# Study Guide: A Nanobody Against a RimI-like Acetylase

The target is the ribosomal protein S18 acetylase RimI-like enzyme from Micromonosporaceae, possibly one domain of it: MPETVLRPAGATDGGVIARIQLEAWRATYGHLNPAMVEGLDLDKTSENWARAATGTTHRIRVAVSDGTVIGYAVSGPPESEEPEGTGVINAVYLLPSARGIGAGRLLVEDALAGLAASGCTACMLWVAEQNPHARGFYEHLGFRYDGGRDEWRGLPIVRYRRPLAAERPLAPL

The starting nanobody, numbered like the target straight along its chain: QVQLQESGGGLVQPGGSLRLSCAASGTIFTLTGMGWYRQAPGKERELVASIFGKKNIKYAESVEGRFTISRDNVKNTLYLQMNSLKPEDTAMYYCRDSFLFSWGQGTQVTVSS

The two are predicted to dock like this:
Amino acid sequence: MPETVLRPAGATDGGVIARIQLEAWRATYGHLNPAMVEGLDLDKTSENWARAATGTTHRIRVAVSDGTVIGYAVSGPPESEEPEGTGVINAVYLLPSARGIGAGRLLVEDALAGLAASGCTACMLWVAEQNPHARGFYEHLGFRYDGGRDEWRGLPIVRYRRPLAAERPLAPL
Amino acid sequence: QVQLQESGGGLVQPGGSLRLSCAASGTIFTLTGMGWYRQAPGKERELVASIFGKKNIKYAESVEGRFTISRDNVKNTLYLQMNSLKPEDTAMYYCRDSFLFSWGQGTQVTVSS
Repeated sequence: MPETVLRPAGATDGGVIARIQLEAWRATYGHLNPAMVEGLDLDKTSENWARAATGTTHRIRVAVSDGTVIGYAVSGPPESEEPEGTGVINAVYLLPSARGIGAGRLLVEDALAGLAASGCTACMLWVAEQNPHARGFYEHLGFRYDGGRDEWRGLPIVRYRRPLAAERPLAPL
Repeated sequence: QVQLQESGGGLVQPGGSLRLSCAASGTIFTLTGMGWYRQAPGKERELVASIFGKKNIKYAESVEGRFTISRDNVKNTLYLQMNSLKPEDTAMYYCRDSFLFSWGQGTQVTVSS
């Protein structure tokens, strides 16, 4: 089986990331909010991802299998009131055809490692309430619903949270 | 045109009000959280207010109770309602999507008697 490897996103990945976003959004949200998918402008979205890939605020990683970018993840600091030491996974998306080969787990584990390396002690994310597959996936990776609820593009969303291991835990002497 | 355009700044007396607007072009406005930042001469940019979703809002301590952030997803527009303005609110104001790393030209707010 082709090995999946992760690398930083670069400015030349803007187009492929935008297309993965569209395809993942269509598959995940198309029946729940068609306008959200129909409103996505690929050219502008591609340019925005190319710019984001050169930024320093968020860590953007892509998964590559057999020379093809098949998914991406974004992580970074919270933009809402959160406990000190909280990091965020803002997005994890795969091509629908790439699901089931472990790439999602690799992307999340890499994001968690990156957040821990930057000093975070916990990770949070938001997921659509009406996406039981994603909720089950994150639960399997150690996330738990923490009681947080909000709305994103007209969709109910729920907050999940998990602890992070320290980058170099101190052993007792 | 590049993704975010600020407007609504101006000259106002202390105690006055202004409403800033940020027009987002494309879909970036609806990807993630958004925020307003400001930069006074000789100072670093600071977060003024941010919003994710509908309920998750953060304000700088210096503006809490006086400023209100909101957005209109139909118009793809982010707003900052600024009331009870003070001279220390004088700055260039910028809107930002959480994934964007570039800044627009901003809109100048000047509070002066």

Every structure and every binding outcome here is computed by a model; none has been measured.

## Trial 1: F52V and S98L

Q: In the binder's CDR2, F52 packs against the target's W126 and I157. In CDR3, S98 makes only slight contact with T57, H58 and E79. If you can, please tell me: with the F52V, S98L variant, is the binder predicted to become less sticky toward the target?

A: No, it is predicted to be about equally sticky, and the current lead stays as it is. The modelled pose shifts. V52 now rests on E79 and S80, while L98 only grazes E79. Binder K58 loses its packing on E81, but S25 and G26 gain contacts around K44 and N48. These gains may offset the losses, though the two replacements cannot be judged separately.

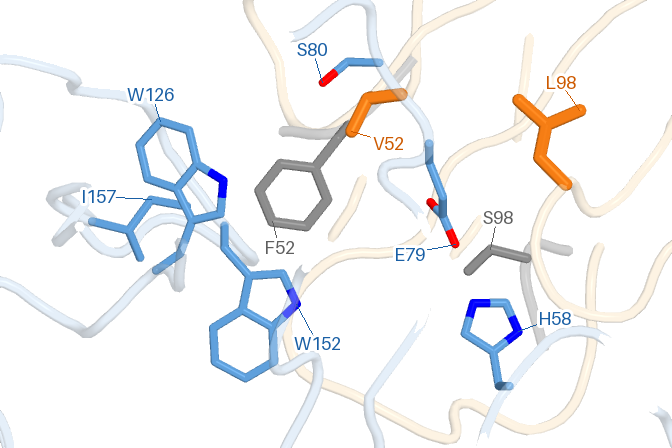
Close-up of F52V and S98L near target residues E79, W126 and I157, with the old side chains in gray, the new ones in orange and the target's residues in blue. Only one of the repeated predictions is pictured each time, with dashes for its possible hydrogen bonds; the text goes by what most predictions agree on, which may be fewer bonds.

## Trial 2: N56H

Q: N56, in CDR2, packs on the target's S80 and hydrogen-bonds to D150 through both its side chain and its backbone. Does N56H leave predicted binding intact?

A: Yes, essentially untouched, so the current lead stays. H56 keeps S80 and the side-chain bond to D150, and adds packing on W126 and D150. The backbone bond to D150 disappears, as does K58's packing on E81, while G33 gains a backbone bond to E79. Histidine is still polar enough to serve D150, which probably explains the small effect.

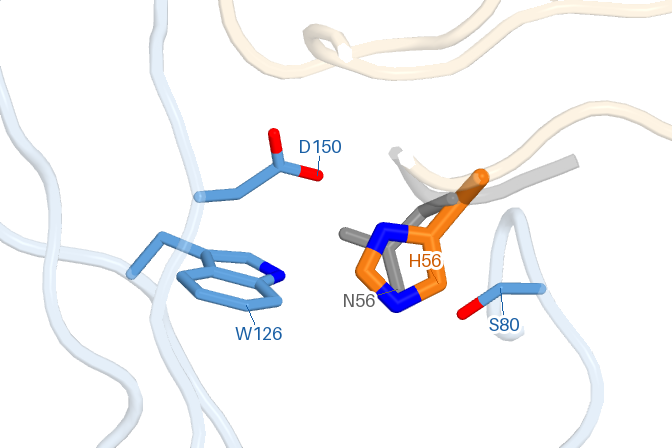
Close-up of N56H with target residues S80, W126 and D150.

## Trial 3: T27F and K54R

Q: T27, in CDR1, packs on the target's L40 and D41 and hydrogen-bonds to T45. K54, in CDR2, forms a salt bridge with E151, packs on it, and makes backbone bonds to D150 and E151. Hypothetically, would T27F with K54R make this binder worse or better at binding, by prediction?

A: Worse, so the current lead stays. F27 leaves its old partners and packs on R153 instead. R54 keeps the salt bridge and the backbone bond to D150, but loses the backbone bond to E151. Since R54 preserves the positive charge, the bulky F27 may be the larger problem, but the pair was only modelled together.

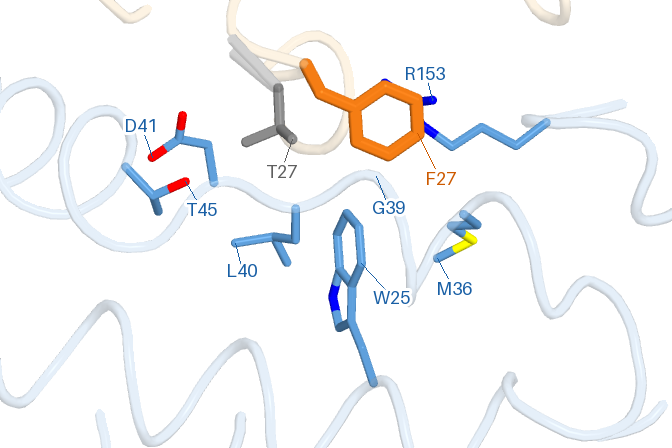
Close-up of T27F with target residues including L40, D41, T45 and R153.

## Trial 4: T27I and F99I

Q: T27 still touches the target's L40, D41 and T45. F99, in CDR3, packs on A52, H58 and V74. If you can, please tell me: with the T27I, F99I variant, does the binder become less sticky in the prediction?

A: No, it is predicted to become stickier, and this variant becomes the current lead. I27 makes a backbone bond to T45, and I99 packs on A52 and H58 but no longer on V74. Nearby, G26 gains a backbone bond to N48, F29 packs on W25 and T30 on W49, while N56 loses its backbone bond to D150. The smaller I99 may let CDR1 settle more closely, but neither replacement can claim the credit alone.

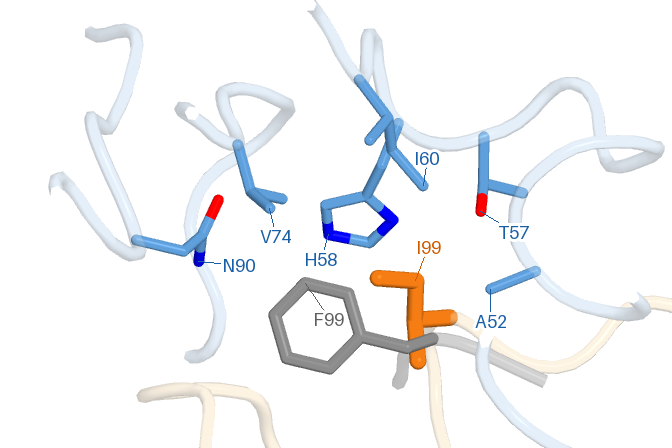
Close-up of F99I with target residues including A52, H58 and V74.

## Trial 5: I99E

Q: I99 packs on the target's A52 and H58. Does I99E leave predicted binding intact?

A: No, it is expected to impair binding severely, and the current lead stays. The model gives no trustworthy pose, so E99's contacts cannot be read. A likely reason is that a charged side chain suits the space beside A52 far less than a greasy one.

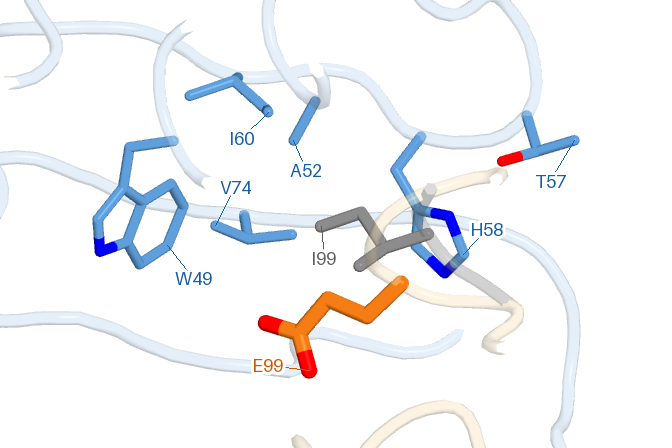
Close-up of I99E, laid onto the earlier design's pose, with target residues including A52, H58 and V74.

## Trial 6: S98G

Q: In the current lead, S98 in CDR3 hydrogen-bonds to the target's E79. Hypothetically, would S98G make this binder worse or better at binding, by prediction?

A: Worse, so the current lead stays. G98 has no side chain to reach E79, and makes a backbone bond to H58 instead. T30, S50 and R96 pick up new hydrogen bonds, but I28, F29 and T30 lose packing on N48, L40 and W49 respectively. The lost serine bond probably matters; in Trial 1, S98 had no such bond to lose.

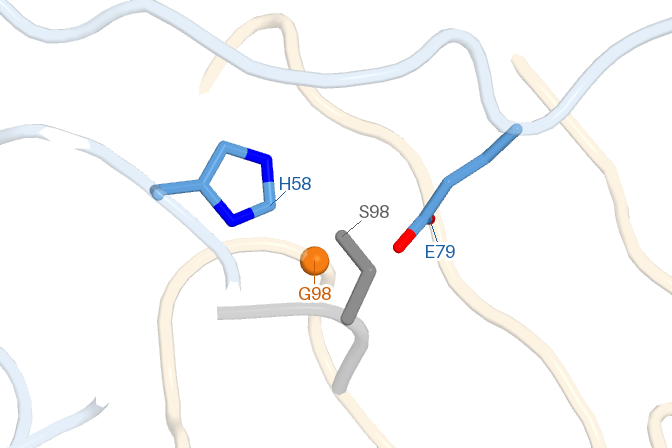
Close-up of S98G with target residues H58 and E79.

## Trial 7: G26Q, T30Y and G53K

Q: In CDR1, G26 makes a backbone bond to the target's N48, and T30 packs on W49 and A91. In CDR2, G53 only brushes D150 and E151. If you can, please tell me: with the G26Q, T30Y, G53K variant, is the binder predicted to become less sticky?

A: Yes, far less sticky, and the current lead stays. No dependable pose emerges, so the new contacts are unknown. All three replacements add bulk at a snug interface, which may be the trouble, but nothing here shows which one does the harm.

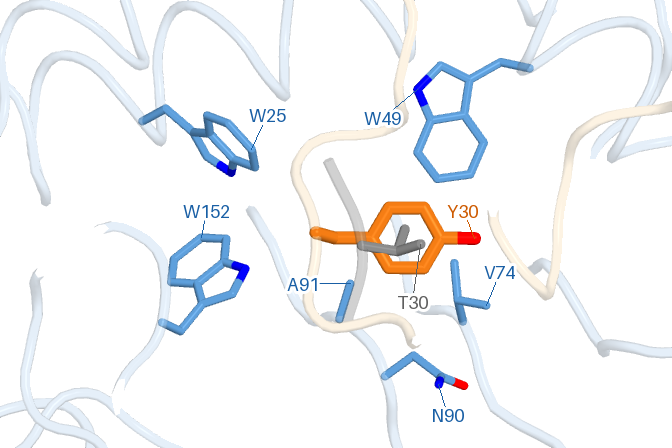
Close-up of T30Y with target residues including W25, W49, A91 and W152.

## Trial 8: N56R

Q: N56 packs on the target's S80 and hydrogen-bonds to D150 through its side chain. Does N56R leave predicted binding intact?

A: Yes, and it is predicted to improve it, so this variant becomes the current lead. R56 packs on S80, W126 and D150, forms a salt bridge with D150, and reaches the backbone of R149 with its side chain. It also sits near R159, which has the same charge. The attraction to acidic D150 probably outweighs that repulsion.

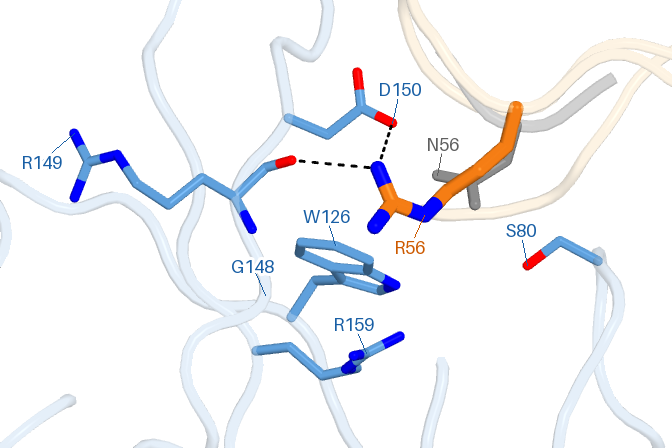
Close-up of N56R with target residues including S80, W126, R149, D150 and R159.

## Trial 9: I28H

Q: I28, in CDR1, packs on the target's N48 and W49. Hypothetically, would I28H make this binder worse or better at binding, by prediction?

A: Worse, so the current lead stays. H28 turns to other partners: a backbone bond to Q21, a side-chain bond to the backbone of G39, and packing on G39 and L40. L31 loses its backbone bond to N90 but gains packing on I157, and T32 leaves E79. Polar histidine is probably a poorer fit than greasy isoleucine here.

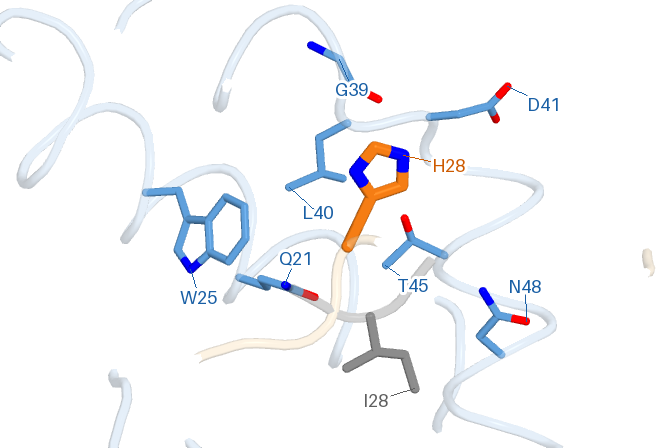
Close-up of I28H with target residues including Q21, G39, L40 and N48.

## Trial 10: L100S and S102W

Q: In CDR3, L100 packs on the target's N48, and S102 hydrogen-bonds to R51. If you can, please tell me: with the L100S, S102W variant, does the binder become less sticky in the prediction?

A: Yes, less sticky, and the current lead stays. S100 has no lasting contact with the target, and W102 packs on R51 without the hydrogen bond. L31 also loses its backbone bond to N90. Small S100 probably cannot replace leucine's packing, but the two effects remain tangled.

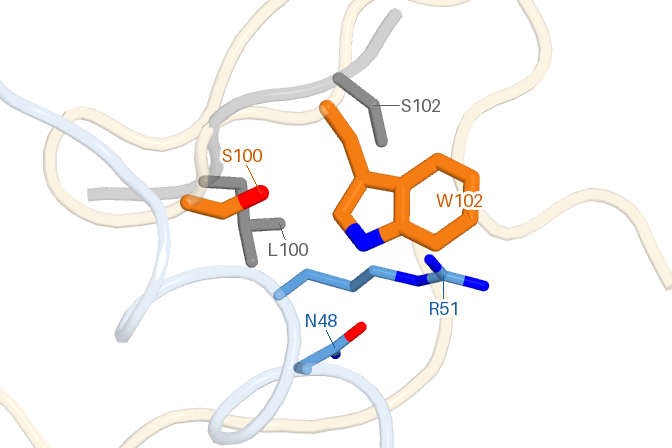
Close-up of S102W and L100S with target residues N48 and R51.

## Trial 11: L31Y

Q: L31, in CDR1, makes a backbone bond to the target's N90 and packs on W126 and W152. Does L31Y leave predicted binding intact?

A: Yes, and it is predicted to improve it, so this variant becomes the current lead. Y31 keeps all those contacts and adds packing on V127 and I157. F29 now also packs on N48 and A52, and T30 hydrogen-bonds to W25, though I28 leaves N48 and W49 and T32 leaves E79. A large aromatic ring probably suits this tryptophan-rich patch.

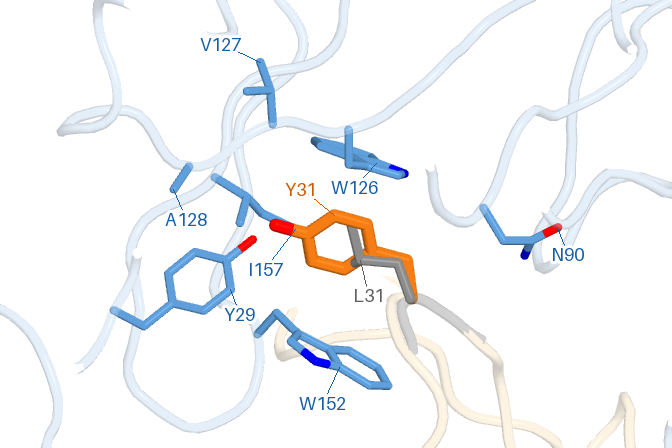
Close-up of L31Y with target residues including N90, W126, V127, W152 and I157.

## Trial 12: F52M

Q: F52 now packs on the target's E79, W126, W152 and I157. Hypothetically, would F52M make this binder worse or better at binding, by prediction?

A: Much worse, so the current lead stays. M52 merely skims E79, S80 and D150. I28 regains T45, N48 and W49, but F29 gives up N48, W49 and A52. Losing the greasy packing on W126 and I157 is the likely cost. V52 loses it too in Trial 1 without harm, but there the pose shifts and S98L comes along, so the contrast is not fully explained.

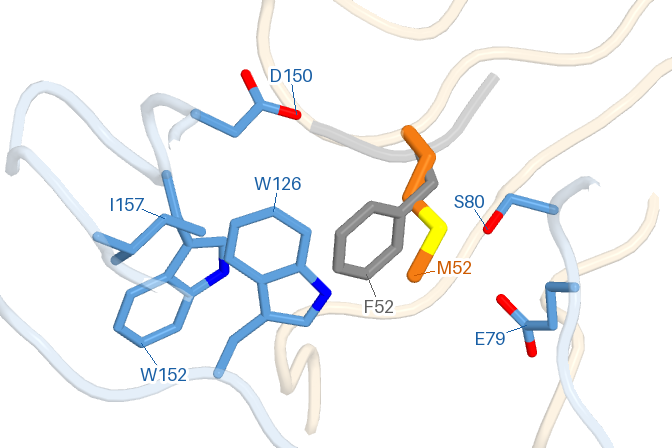
Close-up of F52M with target residues including E79, W126, W152 and I157.

## Trial 13: G26P

Q: G26 makes a backbone bond to the target's N48. If you can, please tell me: with the G26P variant, is the binder predicted to become less sticky?

A: Yes, far less sticky, and the current lead stays. P26 packs on G39 but loses the bond to N48. Q3 gains K44, while F29 loses A52, Y31 its backbone bond to N90, and S98 its backbone bond to T57. Proline is bulkier and stiffer than glycine, which may be what disturbs the loop.

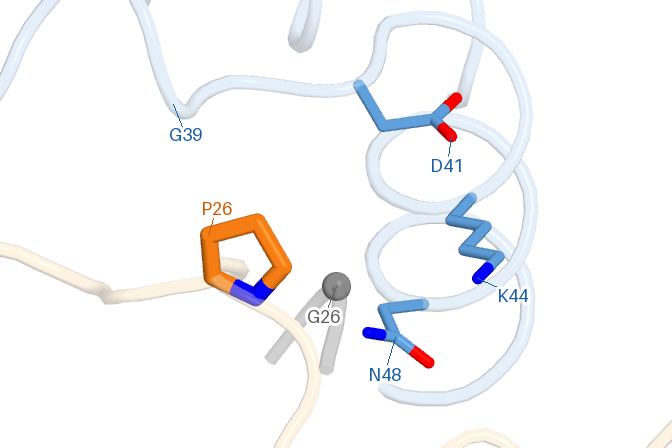
Close-up of G26P with target residues G39, D41, K44 and N48.

## Trial 14: I28L and T32G

Q: In the current lead, I28 makes a backbone bond to the target's Q21 and packs on W25 and R153. T32, also in CDR1, lightly touches E79, N90 and W152. Does I28L with T32G leave predicted binding intact?

A: No, it is expected to impair binding severely, and the current lead stays. L28 holds no steady contact, and G32 only grazes E79. T30 gains W152, but F29 loses N48 and A52, and F52 loses E79. The contacts do not show which replacement is to blame.

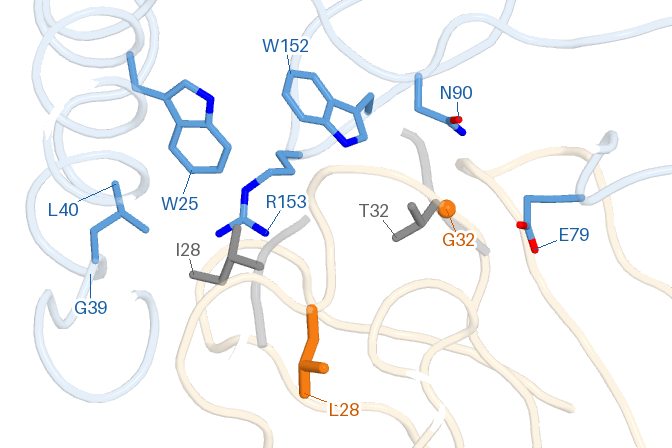
Close-up of I28L and T32G with target residues including W25, E79, W152 and R153.

## Trial 15: T30S

Q: T30 hydrogen-bonds to the target's W25 and packs on Y93. Hypothetically, would T30S make this binder worse or better at binding, by prediction?

A: Worse, so the current lead stays. S30 hydrogen-bonds to both W25 and Y93, but no longer packs on Y93, and S98 loses its backbone bond to T57. Serine is smaller and less greasy than threonine, so the lost packing probably costs more than the extra bond returns.

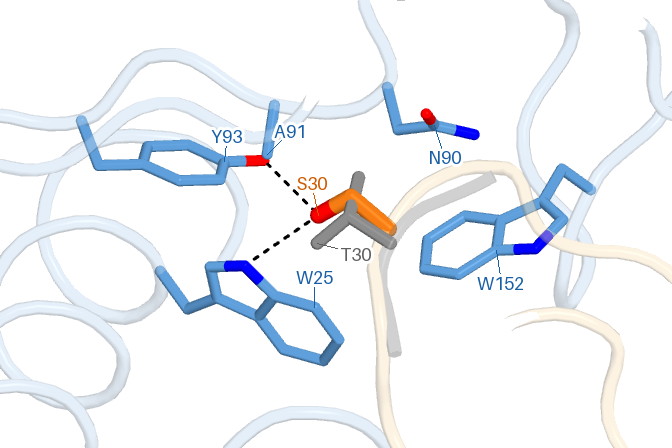
Close-up of T30S with target residues including W25, Y93 and W152.

## Trial 16: I28L, G33S and S50N

Q: I28 still touches the target's Q21, W25 and R153. G33, in CDR1, makes a backbone bond to E79, and S50, in CDR2, has no steady contact. If you can, please tell me: with the I28L, G33S, S50N variant, does the binder become less sticky in the prediction?

A: No, it is predicted to become stickier, and this variant becomes the current lead. L28 keeps the backbone bond to Q21 and packs on W25 and L40. S33 keeps its backbone bond while its side chain adds hydrogen bonds to E79, and N50 bonds to E79's backbone. K58 gains a salt bridge with E81. The added polar groups around E79 probably help, but the three replacements are not separated. I28L also occurs in Trial 14, so leucine is not harmful in every setting.

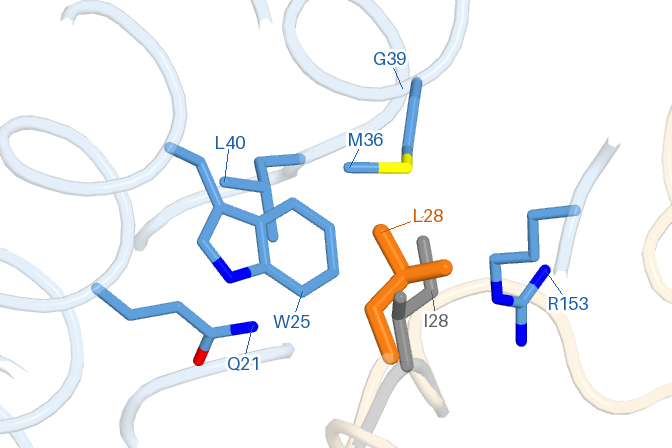
Close-up of I28L with target residues including Q21, W25, L40 and R153.

## Trial 17: F52Y

Q: F52 packs on the target's E79, W126 and I157. Does F52Y leave predicted binding intact?

A: No, it is expected to impair binding severely, and the current lead stays. No reliable pose appears, so Y52's contacts are unknown. Tyrosine keeps the ring but adds a polar hydroxyl, which may sit poorly in this greasy spot.

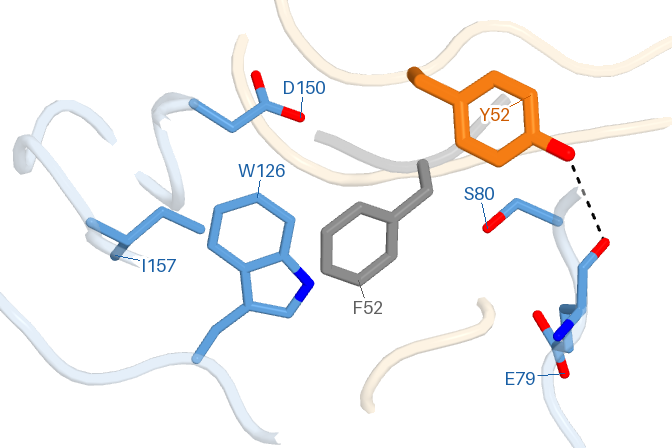
Close-up of F52Y with target residues including E79, W126 and I157.

## Trial 18: I27K

Q: I27 packs on the target's N48 and makes a backbone bond to R153. Hypothetically, would I27K make this binder worse or better at binding, by prediction?

A: Much worse, so the current lead stays. The modelled pose is different, and K27 has no steady contact in it. Placing a positive charge near R153 is a likely reason.

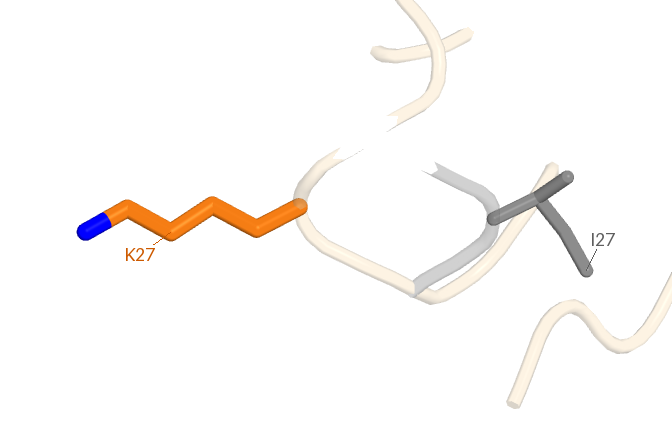
Close-up of I27K, with the old binder laid onto the new pose and no target residue close enough to be drawn.

## The overall best

The best design is the Trial 16 variant. It carries T27I, I28L, L31Y, G33S, S50N, N56R and F99I, and is predicted to bind far better than the start: QVQLQESGGGLVQPGGSLRLSCAASGILFTYTSMGWYRQAPGKERELVANIFGKKRIKYAESVEGRFTISRDNVKNTLYLQMNSLKPEDTAMYYCRDSILFSWGQGTQVTVSS

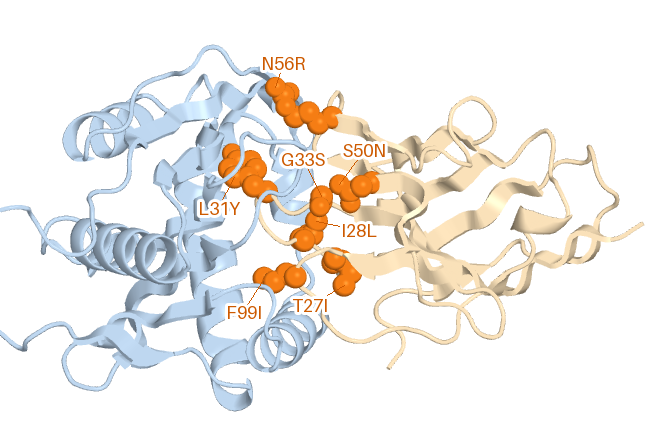
The whole final complex, with the target in pale blue, the binder in pale orange and the side chains that differ from the start as orange spheres.

## What this target wants from a binder

The predictions favor a greasy, aromatic core. Position 52 wants phenylalanine: methionine and tyrosine both fare far worse, and valine merely holds level alongside S98L. Position 31 gains from tyrosine against W126, W152 and I157. Position 99 wants a greasy side chain beside A52 and H58, never glutamate.

Around that core, charge should be matched. R56 suits D150, K54 pairs with E151, and K58 can reach E81. Near E79, S98 does better than glycine, and S33 and N50 look helpful, though they arrive together with I28L.

In CDR1, the predictions favor glycine at 26, threonine at 30 and isoleucine at 27, where lysine is strongly disfavored. Position 28 prefers a greasy residue to histidine, but leucine's own effect is unresolved.

Avoid polar or charged groups in the greasy spots, and bulk or stiffness where the loop is tight.